# Side-chain changes in a minibinder to ribosomal RNA large subunit methyltransferase H

The target is ribosomal RNA large subunit methyltransferase H from the Terrabacteria group.

Target sequence: MKKLWILSVGTIKETYLTSGIAEYAKRLKPYFDLEIVEVAEETCKKKPSEGDILQIQAEEGKRLLAKIPDRAWIYVLDQEGTQLTSLEFSSLLEKSLTYQNEAIAFVIGGSWGLSQAVKERAKSRLSFSRLTFPHQLMRLIFLEQLYRAVSIIHNSDYHK

Starting binder sequence: SRERMAARLRPMFAEILEEALEEEGVDPDDFAEEFLDLMVEFMVNRLYDDDGELVFDGGDGSEESAFAYAKRWFEKVAKLWVKQYKEFEEHQQ

Modelled complex:
Amino acid sequence: MKKLWILSVGTIKETYLTSGIAEYAKRLKPYFDLEIVEVAEETCKKKPSEGDILQIQAEEGKRLLAKIPDRAWIYVLDQEGTQLTSLEFSSLLEKSLTYQNEAIAFVIGGSWGLSQAVKERAKSRLSFSRLTFPHQLMRLIFLEQLYRAVSIIHNSDYHK
Amino acid sequence: SRERMAARLRPMFAEILEEALEEEGVDPDDFAEEFLDLMVEFMVNRLYDDDGELVFDGGDGSEESAFAYAKRWFEKVAKLWVKQYKEFEEHQQ
Repeated sequence: MKKLWILSVGTIKETYLTSGIAEYAKRLKPYFDLEIVEVAEETCKKKPSEGDILQIQAEEGKRLLAKIPDRAWIYVLDQEGTQLTSLEFSSLLEKSLTYQNEAIAFVIGGSWGLSQAVKERAKSRLSFSRLTFPHQLMRLIFLEQLYRAVSIIHNSDYHK
Repeated sequence: SRERMAARLRPMFAEILEEALEEEGVDPDDFAEEFLDLMVEFMVNRLYDDDGELVFDGGDGSEESAFAYAKRWFEKVAKLWVKQYKEFEEHQQ
């Protein structure tokens, strides 16, 4: 069973979000050995400067990278990334599962997004919508998109 | 029934989102329609499996219980999204 890492910044406390995340993680368990990892958010003053934001990103980025295997194939979720349909994401995922020997890691930033260091480590920057989502909601949306991609892949397996 | 639930949810979600937008004084242009489309689809996919069977088991497990859950869920999600959208706009100055 392929090992798949989902790493994100921040702890979600709200039951209306955590229950959905748990449901999709349960639906994904038959297909993947999932590692779902949260790292701490960096504290931010009320009106951060651009320099403050870069420091927040850098600290959160260090925490993320410390949890990822050194040779993992990393995808980051980034609003400015390549926008994918569900079919395109399913194809990308299927190719990664078929041809990639390294662990696969999906990375979701905190409120201020990801550091440049994390983005440069990534093999691809992905987007599912041009919308800006709260990072907690983005985590839930990503899990649904991942499950949808798996569902599409398995339908392809039955077309023979 | 997936399609029936989607058709029921969208006008309710739209009303909830409109109230949240008015409360915060936010006008997200076309993004509100895109957000609604995504959240309706998300909720339907959570409530029903790929075969179209209801998998929601809260309350009495009925479609009416699922609808009531979706309403409460989106009341919270819309507020979260609108507040984050407002904060994002304030930092774009």

All structures and effects on binding reported here come from computation, not from experiment.

## Variant 1

With p.Phe35Tyr/p.Glu41Ala/p.Phe42Leu/p.Arg46Asn, computed binding goes down sharply. All four changes lie in binder helix 2. Tyr35 loses contact with target Leu137, Ala41 cannot keep the salt bridge to target Arg148, and Leu42 trades target Tyr24 for Ile141. Asn46 gives up target Ser19, Gly20 and Arg27, retaining a backbone hydrogen bond to Tyr24. The starting design remains the parent sequence.

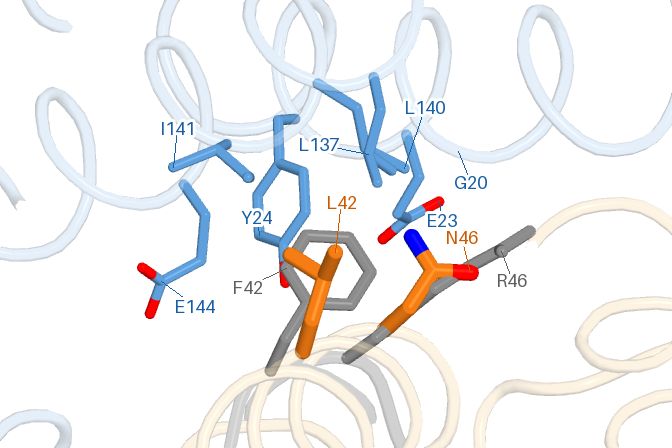
Changes p.Arg46Asn and p.Phe42Leu near target Gly20, Tyr24, Leu140 and Ile141, with old side chains gray, new ones orange and target residues blue. Only one of the repeated predictions is pictured each time, with dashes for its possible hydrogen bonds; the text counts only contacts that most of the models share.

## Variant 2

Computed binding goes down with p.Leu38Val/p.Glu41Leu. The shorter Val38 only grazes target Phe133, and uncharged Leu41 forfeits the salt bridge to target Arg148. Binder Phe31 and Glu34 also lose their hold on target Arg130. Both hydrophobic and ionic losses may contribute, and neither change is kept.

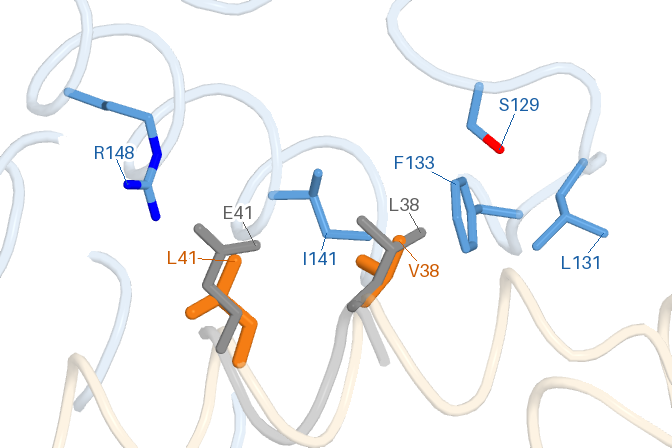
Changes p.Leu38Val and p.Glu41Leu with target Leu131, Phe133 and Arg148.

## Variant 3

For p.Asp30Ala/p.Phe35Ile, computed binding goes down, leaving the parent sequence in place. Binder Asp30 has little target contact to lose, whereas Phe35 lies against target Leu131, Phe133 and Leu137. Ile35 reaches only Leu131, and binder Phe31 and Glu34 lose contacts with target Arg130. Removal of the ring is the likelier cause, although it is not tested alone.

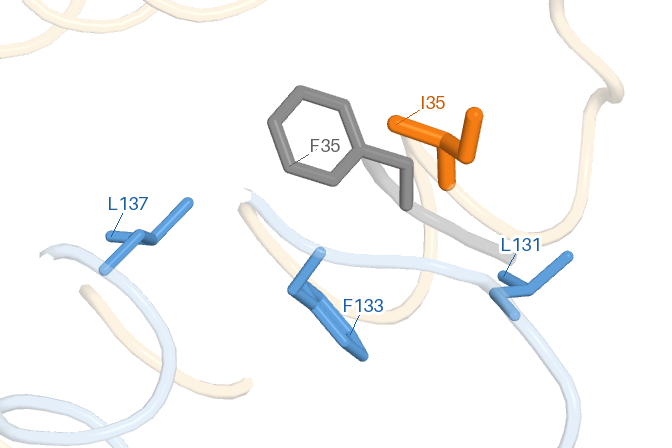
Change p.Phe35Ile with target Leu131, Phe133 and Leu137.

## Variant 4

The single change p.Phe42Tyr makes computed binding go up. In helix 2, Tyr42 preserves the ring's contacts with target Tyr24, Leu140 and Glu144 and adds Ile141, while binder Arg46 settles against target Glu23. No hydrogen bond appears for the hydroxyl, so closer packing is a plausible explanation. This variant becomes the parent sequence.

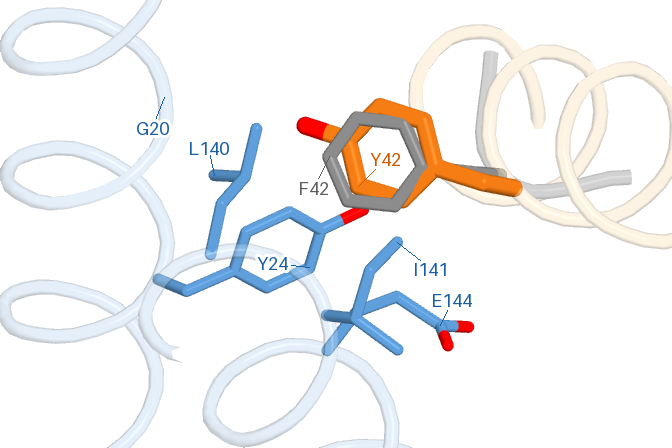
Change p.Phe42Tyr among target Tyr24, Leu140, Ile141 and Glu144.

## Variant 5

With p.Glu34Asp/p.Arg46Asn, computed binding goes down. Asp34 keeps the charge but, being shorter, loses the hydrogen bond to target Ser129 and the salt bridge to Arg130. Asn46 no longer rests on target Glu23 and Tyr24, though its backbone hydrogen bond to Tyr24 survives. Either shortening could be responsible, and both are dropped.

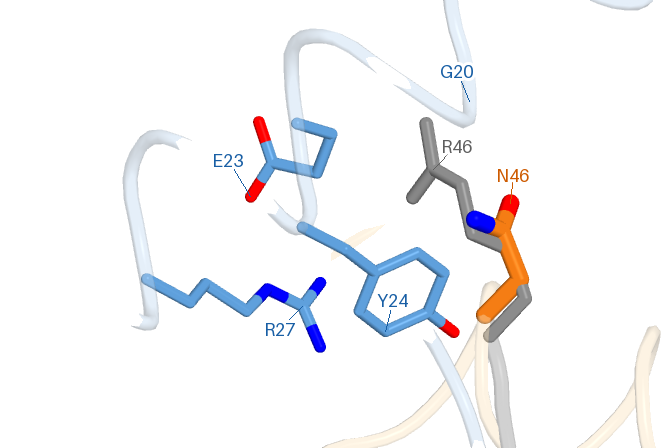
Change p.Arg46Asn beside target Gly20, Glu23, Tyr24 and Arg27.

## Variant 6

Computed binding goes down steeply with p.Asp30Glu/p.Phe35Val/p.Met39Arg/p.Lys76Asp. The complex cannot be modelled reliably, so only the old contacts offer clues. Binder Phe35 covers target Leu131 and Phe133, Met39 meets target Ile141, and Lys76 in helix 3 lies along target Tyr16. Shrinking a ring and placing a charge against a hydrophobic surface may both be costly. The parent sequence stands.

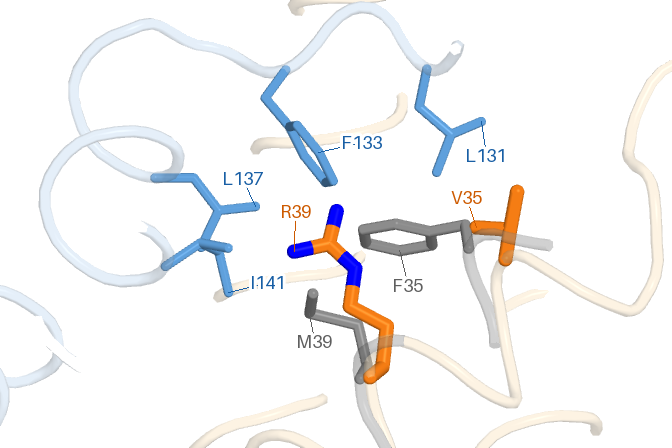
Changes p.Met39Arg and p.Phe35Val, superimposed on the parent sequence's pose, near target Leu131, Phe133 and Ile141.

## Variant 7

The pair p.Phe31Asp/p.Asn45Tyr makes computed binding go up. In helix 2, Asp31 replaces packing against target Arg130 with a salt bridge and still touches Leu131. Tyr45 gives up the hydrogen bond to target Glu144 but reaches Arg148, Tyr158 and His159, with backbone-mediated hydrogen bonds to Tyr24 and His159. Charge pairing and a wider footprint may each help, and both changes carry forward.

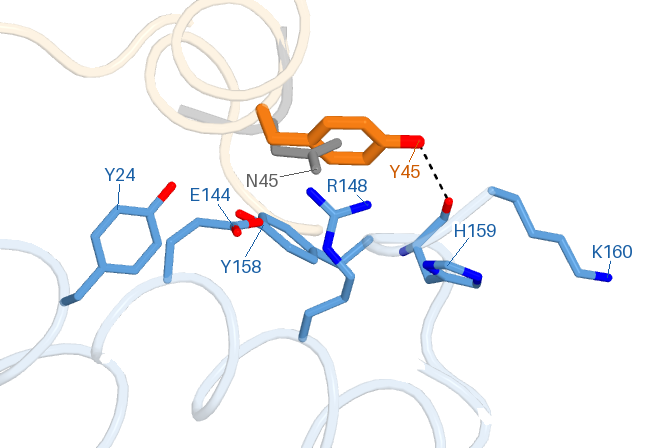
Change p.Asn45Tyr with target Glu144, Arg148, Tyr158 and His159.

## Variant 8

With p.Leu38Phe/p.Tyr45Asn/p.Leu80Met/p.Gln84His, computed binding goes up. Phe38 turns marginal contacts into packing against target Ser129, Phe133 and Ile141. In helix 3, flexible Met80 extends beyond target Pro134 to Leu17, Gln136 and Leu137, while His84 hydrogen-bonds to target Thr132 and the Phe133 backbone. The restored Asn45 regains target Glu144 but loses Tyr158 and His159. Fuller coverage around Phe133 may explain the gain, and all four changes enter the parent sequence.

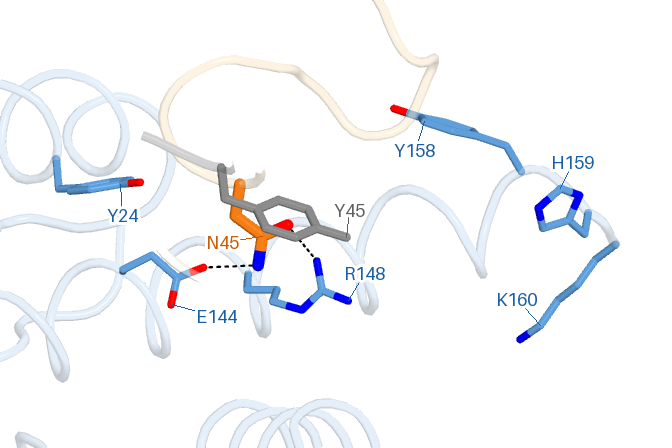
Change p.Tyr45Asn with target Glu144, Arg148, Tyr158 and His159.

## Variant 9

Computed binding is essentially unchanged by p.Arg46Phe. The salt bridge to target Glu23 disappears, but the ring lies against Glu23 and Tyr24, and the backbone hydrogen bond to Arg27 persists. Packing apparently compensates for the lost charge pair. The parent sequence keeps Arg46.

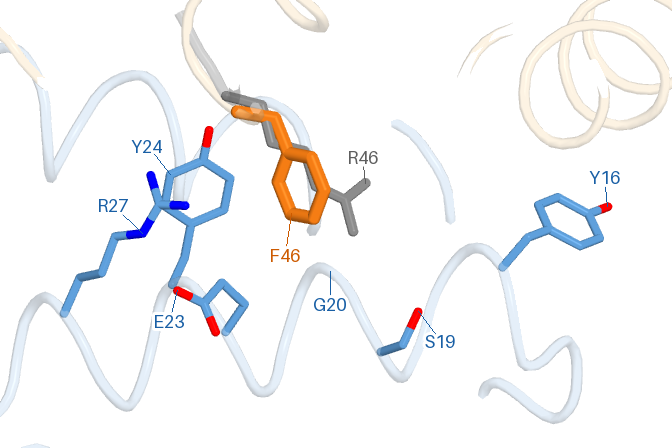
Change p.Arg46Phe beside target Glu23, Tyr24 and Arg27.

## Variant 10

With p.Trp73Phe in helix 3, computed binding stays about level. Lacking the indole NH, Phe73 cannot hydrogen-bond to the backbone of target Tyr16, yet it still packs there and also reaches Leu140. An aromatic ring seems sufficient at this position. The change is not adopted.

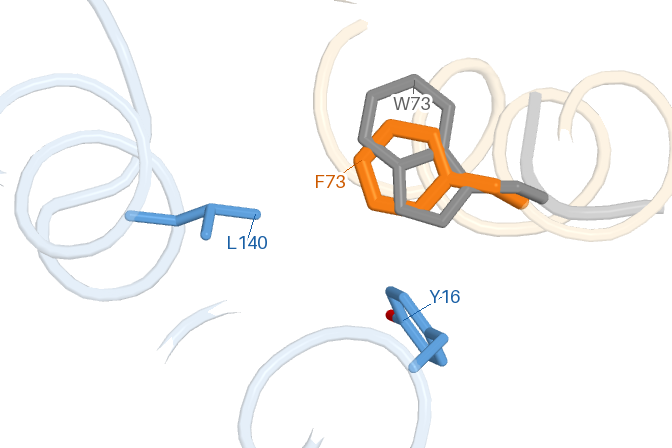
Change p.Trp73Phe with target Tyr16 and Leu140.

## Variant 11

For p.Tyr42Phe/p.Arg46Phe/p.Asp50Leu/p.His91Arg, computed binding goes up. Phe42 holds the same target contacts as Tyr42, and Phe46 spreads over target Gly20, Glu23 and Tyr24. Loop residue Leu50 packs against target Ser151, and Arg91 in helix 3 against target Trp112, where their predecessors make only glancing contact. Binder Phe56 also gains target Glu23. Since p.Arg46Phe alone is neutral, the benefit may come from these outer contacts or from the combination. This becomes the parent sequence.

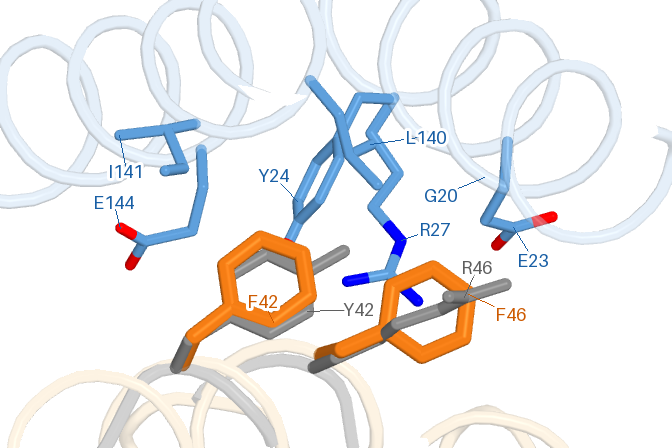
Changes p.Arg46Phe and p.Tyr42Phe with target Gly20, Glu23, Tyr24, Leu140 and Glu144.

## Variant 12

Computed binding goes down with p.Asp31Thr/p.Phe46Tyr/p.Leu50Asn/p.Arg91His. Neutral Thr31 loses the salt bridge to target Arg130, and His91 scarcely reaches target Trp112. Tyr46 largely preserves the ring's contacts, while Asn50 exchanges packing on target Ser151 for a hydrogen bond. The losses at binder positions 31 and 91 are plausible causes, and none of the changes is retained.

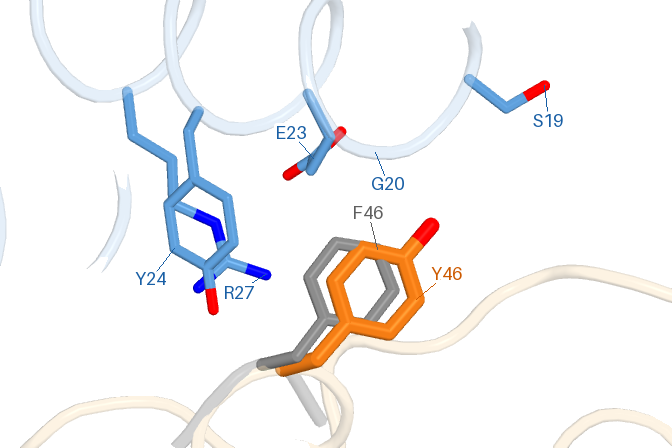
Change p.Phe46Tyr beside target Gly20, Glu23, Tyr24 and Arg27.

## Variant 13

With p.Glu34Asp/p.Phe35Lys/p.Phe38Thr/p.Arg91Ser, computed binding goes down by a wide margin. Asp34 still pairs with target Arg130, but Thr38 loses target Ser129 and Ile141, and Ser91 leaves target Trp112. Lys35 hydrogen-bonds to the backbone of target Thr132, while binder Trp81 and His84 lose their hydrogen bonds to that residue. Replacing two rings with polar groups probably suits the hydrophobic surface around Phe133 poorly. The parent sequence is unchanged.

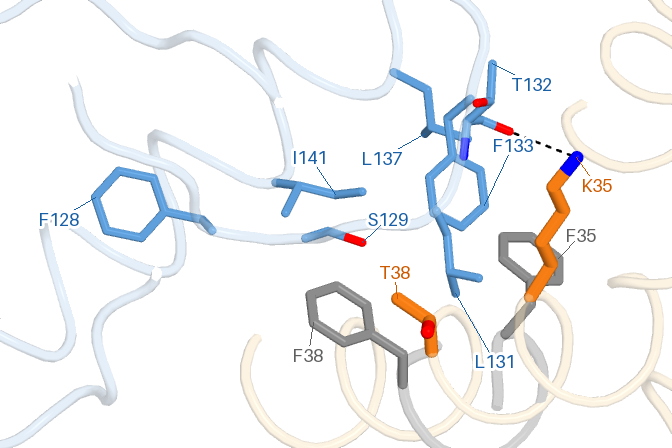
Changes p.Phe38Thr and p.Phe35Lys with target Leu131, Thr132, Phe133 and Ile141.

## Variant 14

The set p.Phe38Leu/p.Glu41Arg/p.Leu50Val/p.Val77Arg makes computed binding go down sharply. Leu38 retains only target Phe133, and Val50 shifts from target Ser151 to Tyr147 and Tyr158. Arg41 pairs with target Glu144 but approaches the like-charged Arg148. In helix 3, Arg77 reaches target Glu14 and Leu17 but abandons Tyr16 and Leu137. The new salt bridges apparently cannot offset lost packing and possible repulsion, and the variant is discarded.

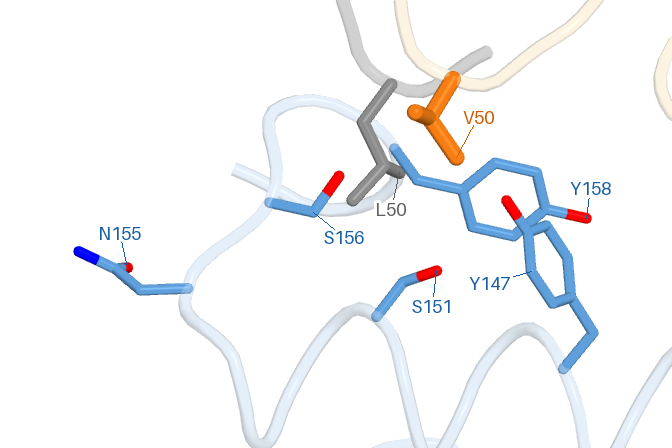
Change p.Leu50Val near target Tyr147, Ser151 and Tyr158.

## Variant 15

On its own, p.Glu34Asp leaves computed binding about the same. Asp34 stays against target Leu131 but loses the salt bridge to Arg130, perhaps at little cost because binder Asp31 can pair with that arginine. The parent sequence keeps Glu34.

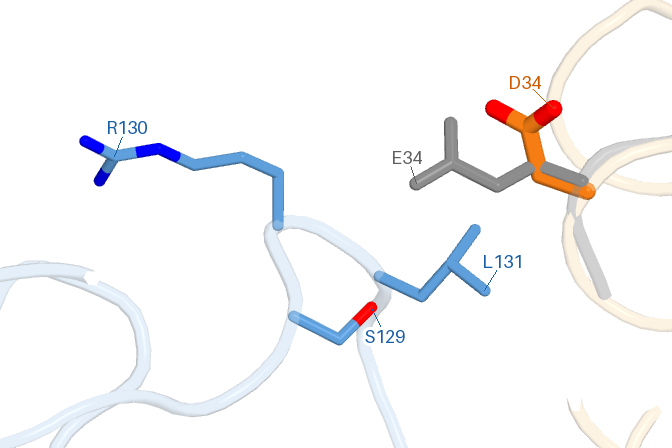
Change p.Glu34Asp with target Ser129, Arg130 and Leu131.

## The final design and what the target favors

Variant 11 is the best design, with a confidently modelled interface and computed binding far above that of the start. Its net changes are p.Phe31Asp/p.Leu38Phe/p.Arg46Phe/p.Asp50Leu/p.Leu80Met/p.Gln84His/p.His91Arg.

Final binder sequence: SRERMAARLRPMFAEILEEALEEEGVDPDDDAEEFLDFMVEFMVNFLYDLDGELVFDGGDGSEESAFAYAKRWFEKVAKMWVKHYKEFEERQQ

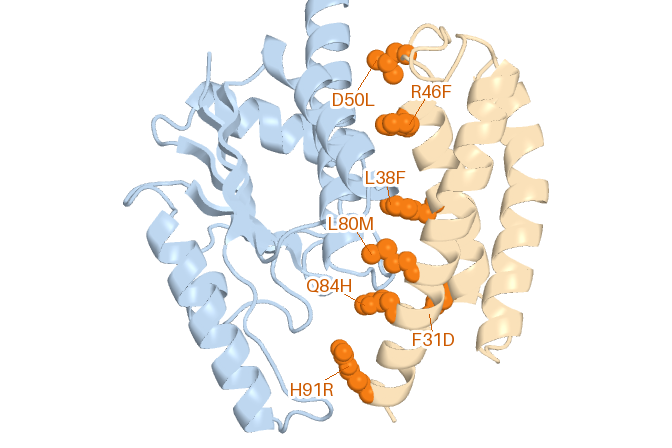
The final complex, with the target pale blue, the binder pale orange and side chains that differ from the start as orange spheres.

The predictions favor a hydrophobic, largely aromatic face on helix 2: binder Phe35 and Phe38 against target Phe133, Met39 against Ile141, and Phe or Tyr at position 42 against Tyr24 and Leu140. Helix 3 extends this face with Trp or Phe at 73 and Val77 on target Tyr16, and Met80 beside target Pro134.

Around this core, the modelled interface pairs acidic binder residues at 31 and 34 with target Arg130, Asn45 with Glu144, and Trp81 and His84 with Thr132. Binder position 46 accepts Arg or Phe along target Glu23 and Tyr24, while Leu50 and Arg91 add packing on target Ser151 and Trp112.

The predictions disfavor replacing binder Phe35, shrinking residue 38, shortening 46 to Asn, and placing positive charge at 39, 41 or 77. These changes occur only in combinations, so their individual costs remain inferences.